# Editing a minibinder against a CBM-cenC domain-containing protein

The target is a CBM-cenC domain-containing protein from Flammeovirga yaeyamensis.

Target sequence: MGDWETTGKVKLMTKKGSFDGQNHIKLSPNSEATISKTIKLKPNTTYILSAYARLPNSDGKTIYENGWLGVKNYGAGQQPIIKYFKNDWYRQSILFTTGSNANKTLVYFTNKWKKHEVRVDHFELIESPSLKDSSI

Starting binder: MSKRKRRKMTEKQLIRAGAELLIAFEQGRDNGGLLAKAEQVFENILDELLEYSDDFDEILEKLDAEIKRRGEKADFSMARKYYRRKKRQ

All structures here, and all verdicts on whether an edit helps or harms binding, are computed rather than measured.

## Leu14Ala/Ala17Met/Arg29Lys/Asn44Lys

Should we expect these edits to boost binding? No, a steep decline from the starting design is predicted. In the starting binder, Leu14 rests on target Pro129 and Asn44 on target Leu131; Ala17 only grazes the target, and Arg29 has no steady partner. The edited binder finds no reliable pose. Lost packing at 14 or crowding at 17 could be responsible, but the edits cannot be separated.

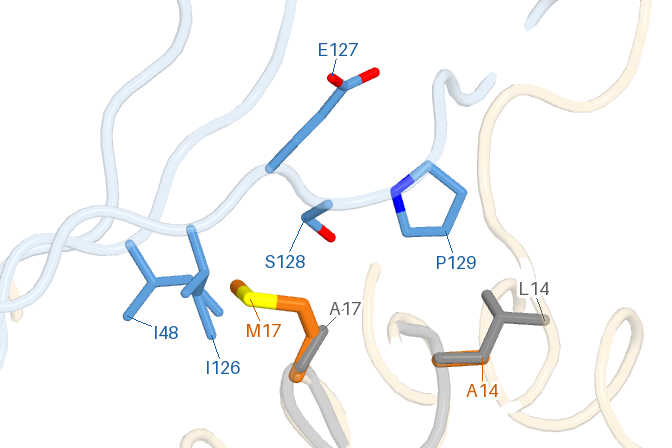
Ala17Met and Leu14Ala, laid onto the earlier pose near target Ile48 and Ile126 to Pro129, with old side chains gray, new ones orange and target residues blue. These views use one predicted model apiece and draw its polar contacts as dashes; some don't hold up in repeat predictions, and the text doesn't count them.

## Glu20Ile/Ile45Tyr

Is predicted binding worse or better with this pair? Much worse. Glu20, on the binder's first helix, forms a salt bridge with target Arg91 and hydrogen bonds with target Ser50 and Ser93, which isoleucine's side chain cannot do. Tyrosine adds bulk where binder Ile45 meets target Pro129. Either edit might explain why no convincing pose emerges.

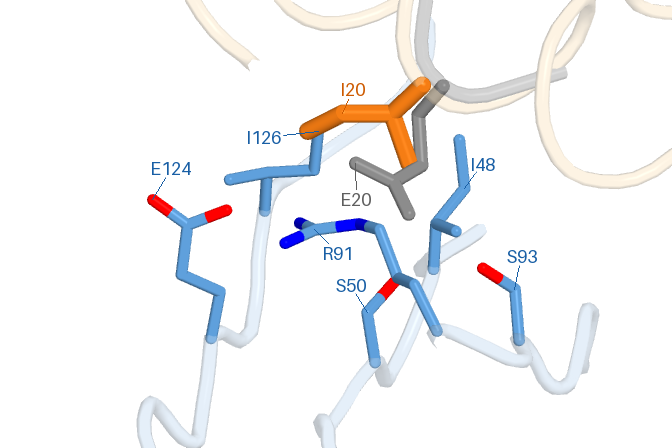
Glu20Ile, laid onto the earlier pose among target Ser50, Arg91 and Ser93.

## Gln27His/Glu72Lys

Do these edits favour or disfavour binding? They are predicted to disfavour it. Binder Gln27 only brushes target Tyr90 and Arg91, while Glu72, in a binder loop, hydrogen-bonds to target Tyr52. Lysine cannot accept that bond and reverses the charge, a possible cost, though the new pose is too uncertain to confirm it.

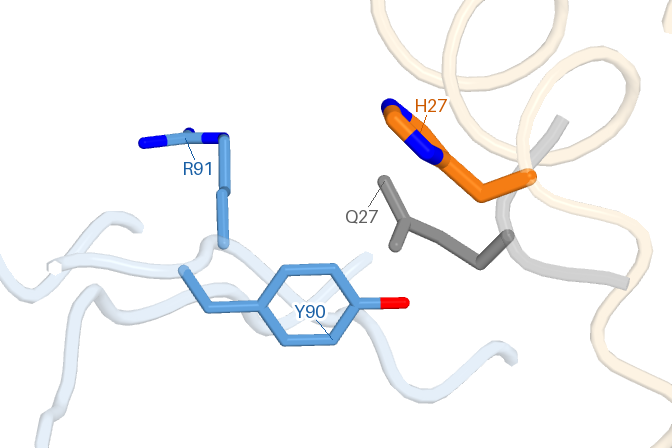
Gln27His beside target Tyr90 and Arg91.

## Arg4His/Leu14Phe/Ile45Arg/Glu72Asp

Is a boost likely from this set? No, expect a large decline, with no dependable pose. Binder Arg4 has no steady contact, and aspartate shortens the side chain that reaches target Tyr52. Binder Leu14 and Ile45 both lie against target Pro129, where a bulky ring and a long, charged side chain may fit poorly.

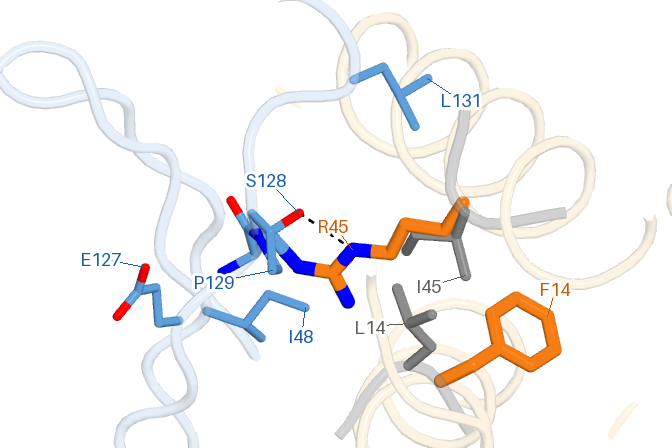
Ile45Arg and Leu14Phe near target Pro129 and Leu131.

## Gln27Arg/Glu72Gln

Does binding come out worse or better here? Worse, by prediction. Arginine brings positive charge to a binder position beside target Arg91, and glutamine neutralises the binder's partner for target Tyr52. Charge repulsion is plausible, but the model settles on no pose that could show it.

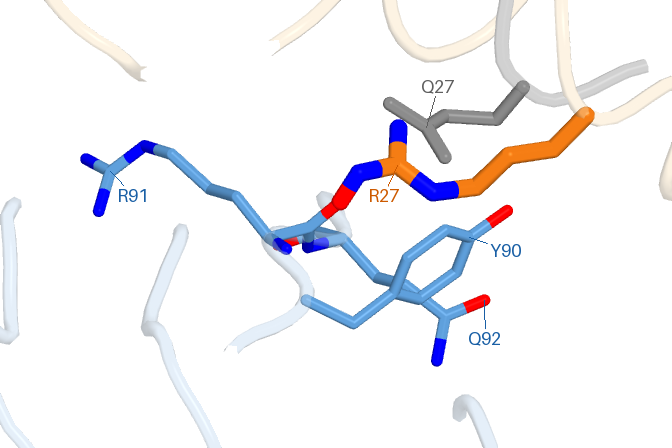
Gln27Arg beside target Tyr90, Arg91 and Gln92.

## Gln27Asn/Ala36Pro

Does this pair help or hinder binding? It is predicted to help, and the design becomes the running best. Where Gln27 hardly met the target, the shorter Asn27 hydrogen-bonds to the backbone of target Arg91. Binder Arg16 and Asp30 gain salt bridges with target Glu124 and Lys86 respectively, although Glu20 loses its bond to target Ser93. Position 36 has no steady contact before or after, but proline could contribute by stiffening the binder.

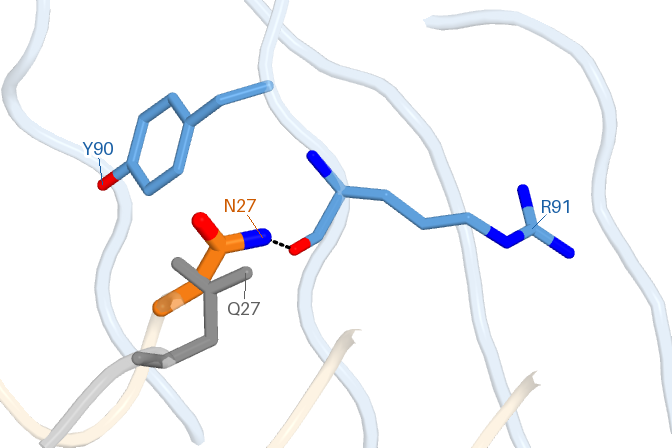
Gln27Asn beside target Tyr90 and Arg91.

## Glu20Arg

Should we expect this edit to strengthen binding? No, the prediction falls far below the running best, and no trustworthy pose remains. Binder Glu20 pairs with target Arg91 and hydrogen-bonds to target Ser50. Arginine probably turns that attraction into repulsion, and the nearby negative charge of target Glu124 does not appear to compensate.

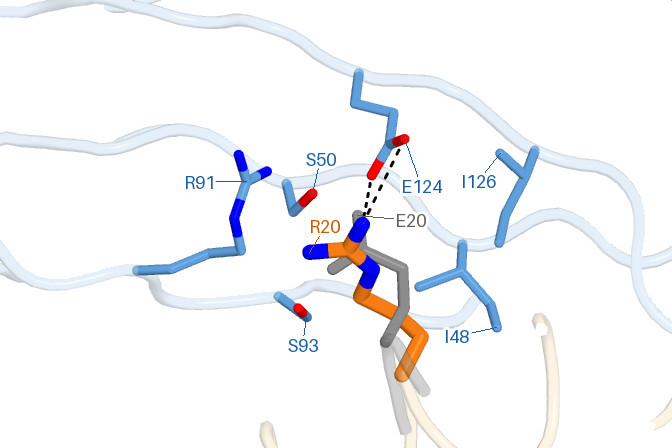
Glu20Arg among target Ser50, Arg91, Ser93 and Glu124.

## Arg70Lys

Is modelled binding worse or better with lysine here? Better, so it joins the running best. Both residues, on the binder's third helix, make a backbone hydrogen bond to target Tyr52 and a salt bridge with target Glu124, while lying near the like charge of target Arg91. Elsewhere, binder Glu20 regains target Ser93 and Asp30 loses target Lys86. The contacts at 70 do not explain the gain.

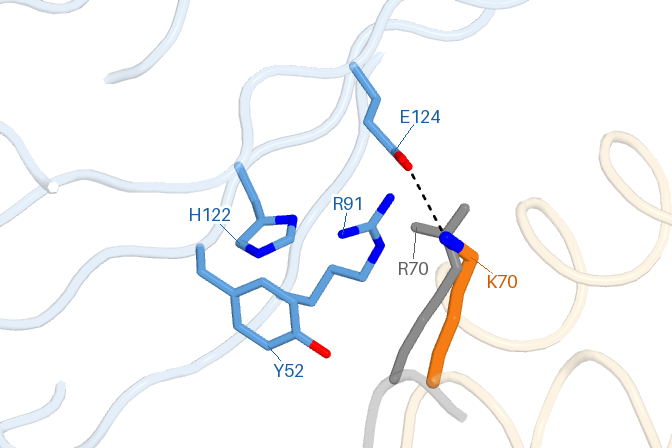
Arg70Lys with target Tyr52, Arg91, His122 and Glu124.

## Gly33Glu/Glu72Asp

Do these edits favour or disfavour binding? Neither: the prediction is about the same, and the running best stands. Binder Gly33 skims the target and Glu33 has no steady partner, while Asp72 keeps the hydrogen bond to target Tyr52 and packs against it. The pose shifts, bringing binder Arg29 onto target Phe85 but breaking polar links to target Gln92, Ser93 and Lys132. Either acid appears workable at 72.

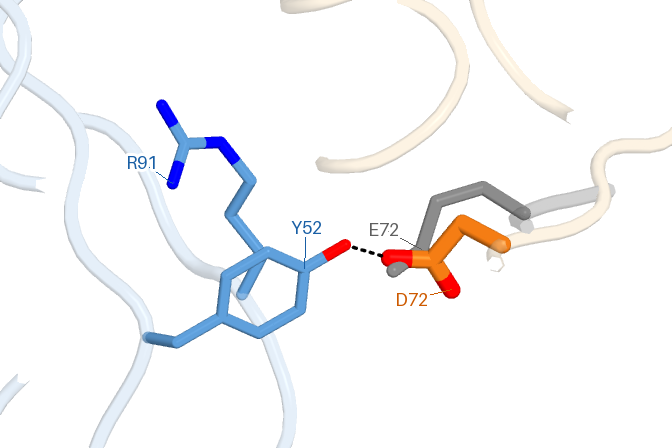
Glu72Asp beside target Tyr52 and Arg91.

## Glu20Asp/Asn31Leu/Leu34Thr/Lys37Arg

Can we expect a boost from this set? No, expect a decline, along with a different pose. Binder Asp20 still engages target Arg91 and Ser93, but lacks glutamate's contacts with target Ile48, Ser50 and Ile126. Leu31 gives up asparagine's hydrogen bond to target Gln92, Thr34 loses an already faint contact, and position 37 moves from target Ile136 to Thr97. Shorter reach at 20 is one possible cause among several.

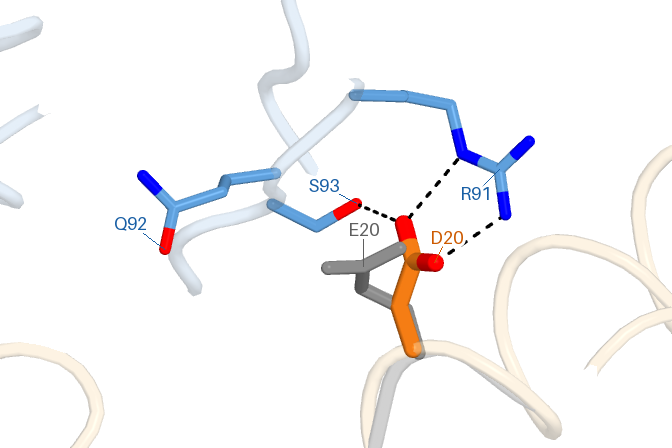
Glu20Asp near target Arg91, Gln92 and Ser93, with the old binder laid onto the new pose.

## Asn27Met

Is binding worse or better with methionine? It is predicted to be worse. Binder Asn27 packs against target Tyr90 and hydrogen-bonds to the backbone of target Arg91, whereas Met27 scarcely reaches either. This lone edit suggests that a compact polar group suits the exposed backbone better than a flexible hydrophobic chain.

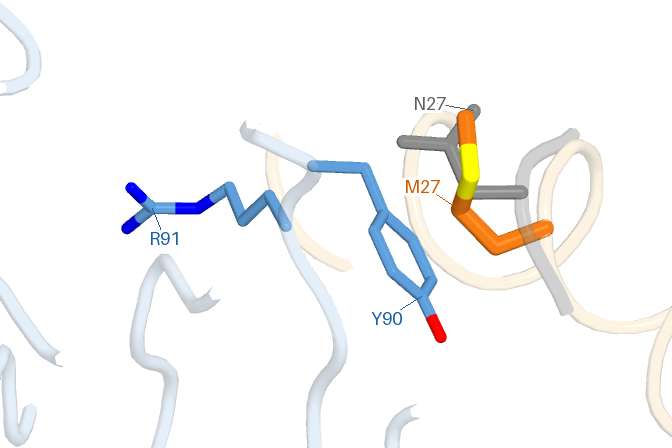
Asn27Met beside target Tyr90 and Arg91.

## Met9Ser

Does this edit work for or against binding? Against it, in the prediction. Met9, in a binder loop, lies along target Glu127, Ser128 and Pro129; serine only grazes the proline, probably because it is too short. Binder Asn44 and Asp47 also lose target Lys132, while Asn31 picks up target Lys83.

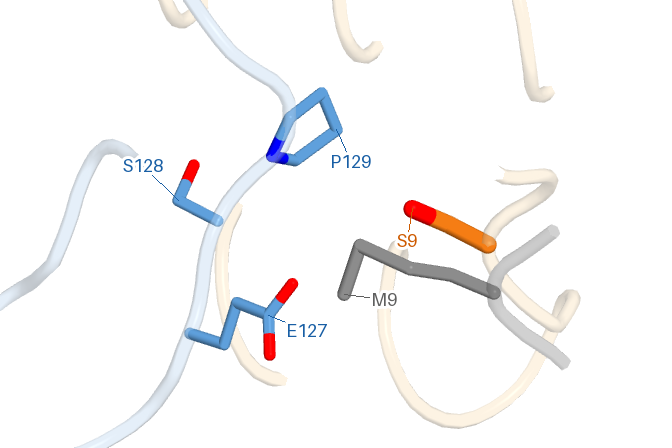
Met9Ser beside target Glu127, Ser128 and Pro129.

## Leu14Val/Lys37Glu

Should we expect this pair to boost binding? Yes, a boost is likely, and both edits enter the running best. Val14 preserves leucine's packing on target Pro129. On the binder's second helix, Lys37 touched target Ile136, whereas Glu37 packs on target Leu131. Binder Asp30 also recovers its salt bridge with target Lys86. Neither edit can be credited alone.

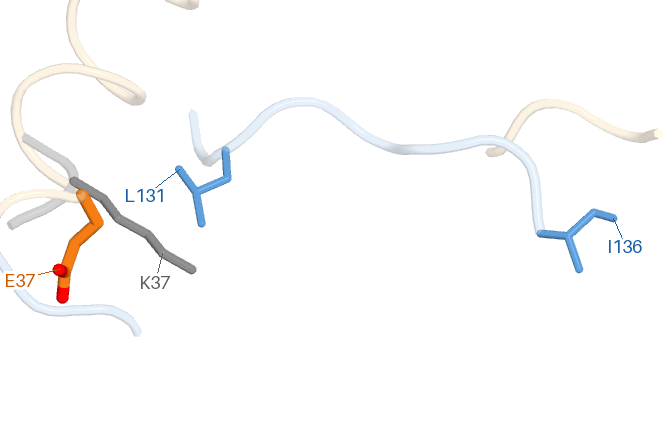
Lys37Glu with target Leu131 and Ile136.

## Asn27Asp

Is predicted binding worse or better with aspartate? Far worse. Although similar in size to asparagine, Asp27 loses the hydrogen bond to the backbone of target Arg91. Binder Ile23 gains packing on that arginine, but polar links to target Lys83, Lys86 and Ser93 disappear. Aspartate lacks asparagine's side-chain hydrogen-bond donor, which may matter more than any attraction to the arginine.

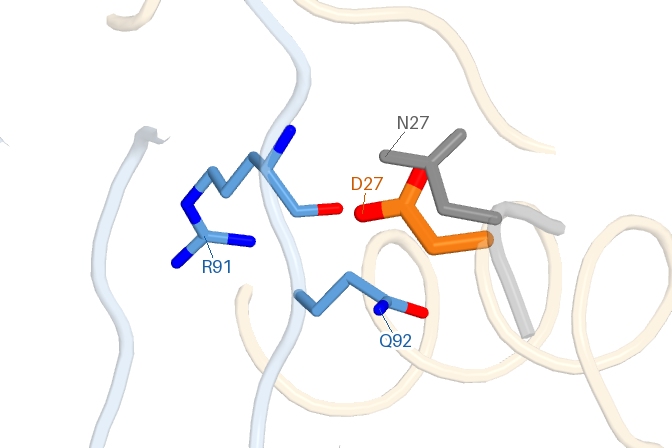
Asn27Asp beside target Arg91 and Gln92.

## Glu26Tyr/Asp30Glu/Leu35Ser/Gln40Leu

Does this set favour or disfavour binding? The prediction is favourable, and the whole set is carried into the running best. Binder Glu30 retains the salt bridge with target Lys86, and Leu40 puts a hydrophobic side chain where glutamine met target Leu131. Positions 26 and 35 remain without steady contacts, while binder Leu21 and Glu37 gain packing on target Leu95. Better hydrophobic packing is a plausible reason, though no edit is isolated.

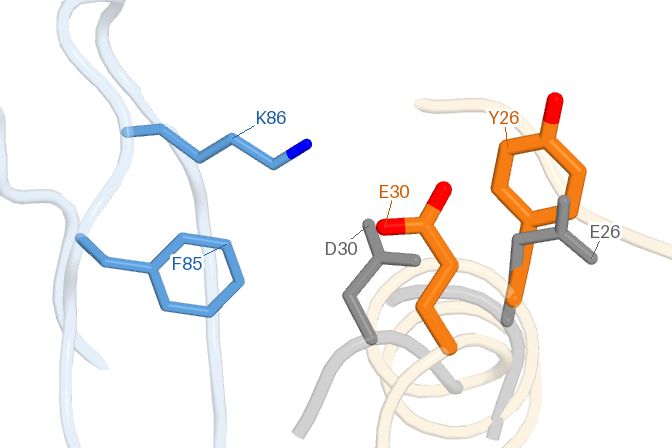
Asp30Glu and Glu26Tyr near target Phe85 and Lys86.

## Glu20Gln/Asn27Trp

Are these edits likely to raise binding? No, expect a drop. Binder Gln20 hydrogen-bonds to target Arg91 and Glu124, but loses the salt bridge and the bonds to target Ser50 and Ser93. Trp27 spreads over target Tyr52, Tyr90 and Arg91 and hydrogen-bonds to Tyr52, yet lacks asparagine's bond to the Arg91 backbone. The new contacts seem not to repay the lost ones.

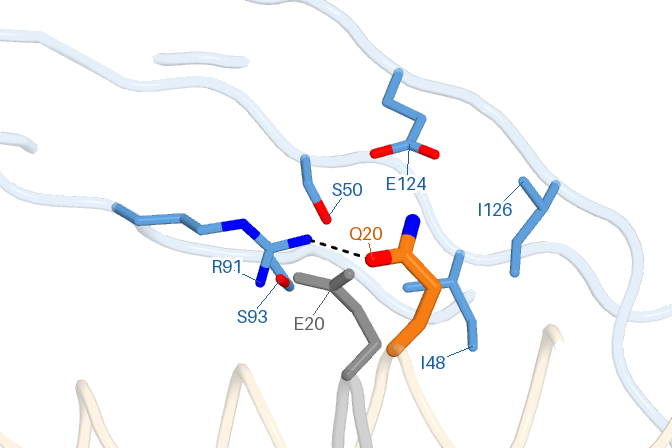
Glu20Gln among target Ser50, Arg91, Ser93 and Glu124.

## Ala17Asn/Ile45Met

Is binding worse or better with this pair? Much worse, as modelled. Binder Ala17 packs on target Ser128; Asn17 instead hydrogen-bonds to the backbone of target Glu127. Met45 still touches target Pro129, as isoleucine did, but binder Val14 loses that proline and Glu20 loses target Ser50 and Ser93. A larger residue at 17 may nudge the first helix out of place, though Met45 could share the blame.

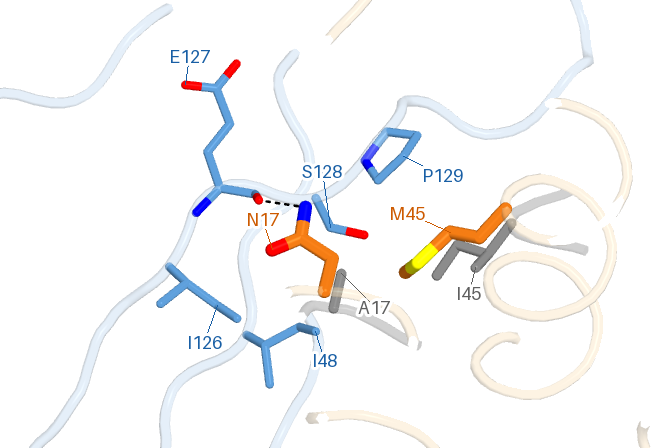
Ala17Asn and Ile45Met near target Ile48 and Ile126 to Pro129.

## Asn27Tyr/Glu72Phe

Do these edits favour or disfavour binding? They strongly disfavour it in the prediction. Both new rings pack on target Tyr52, but Phe72 cannot keep glutamate's hydrogen bond to it. Tyr27 leaves target Tyr90 and bonds to target Arg91 only backbone to backbone. Binder Glu20 also loses target Ser93, and Leu21 loses target Leu95. Aromatic packing appears a poor substitute for the polar contacts here.

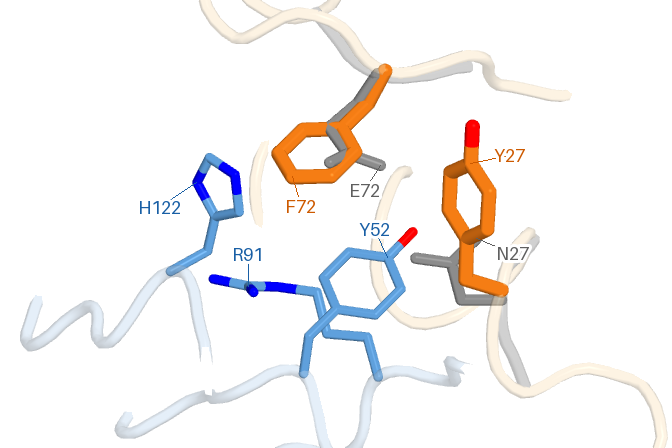
Asn27Tyr and Glu72Phe near target Tyr52, Arg91 and His122, with the old binder laid onto the new pose.

## The resulting design

The best design overall carries Leu14Val/Glu26Tyr/Gln27Asn/Asp30Glu/Leu35Ser/Ala36Pro/Lys37Glu/Gln40Leu/Arg70Lys. It is predicted to bind far better than the starting binder, with a confidently modelled interface.

Final binder: MSKRKRRKMTEKQVIRAGAELLIAFYNGRENGGLSPEAELVFENILDELLEYSDDFDEILEKLDAEIKRKGEKADFSMARKYYRRKKRQ

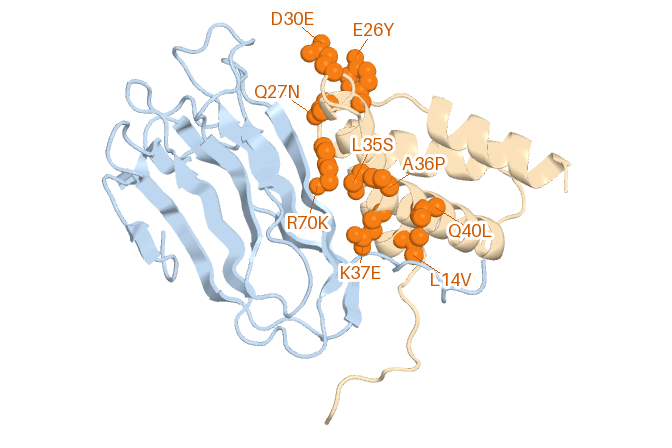
The whole final complex, with the target pale blue, the binder pale orange and side chains that differ from the start as orange spheres.

## What this target wants from a binder

On the target's strands, the predictions favour precisely placed polar groups: glutamate at binder position 20 for target Arg91, Ser50 and Ser93, asparagine at 27 for the Arg91 backbone, and an acid at 72 for target Tyr52. Lysine is preferred to arginine at 70. Binder Lys70 and Arg16 pair with target Glu124, while Glu30 and Asp47 pair with target Lys86 and Lys132 respectively.

Around the target's loop from Ser128 to Leu131, the predictions favour mostly aliphatic packing. Binder Met9, Val14 and Ile45 gather on target Pro129, Ala17 sits against target Ser128, and Leu40 and Val41 cover target Leu131. Nearby, binder Leu21 packs on target Ile48 and Leu95.

The clearest edits to avoid, each predicted to hurt on its own, are arginine at 20, aspartate or methionine at 27, and serine at 9. Enlarging 17, replacing Ile45, removing the acid at 72 and putting aromatics at 27 also accompany predicted declines, but only alongside other edits, so those warnings are less certain.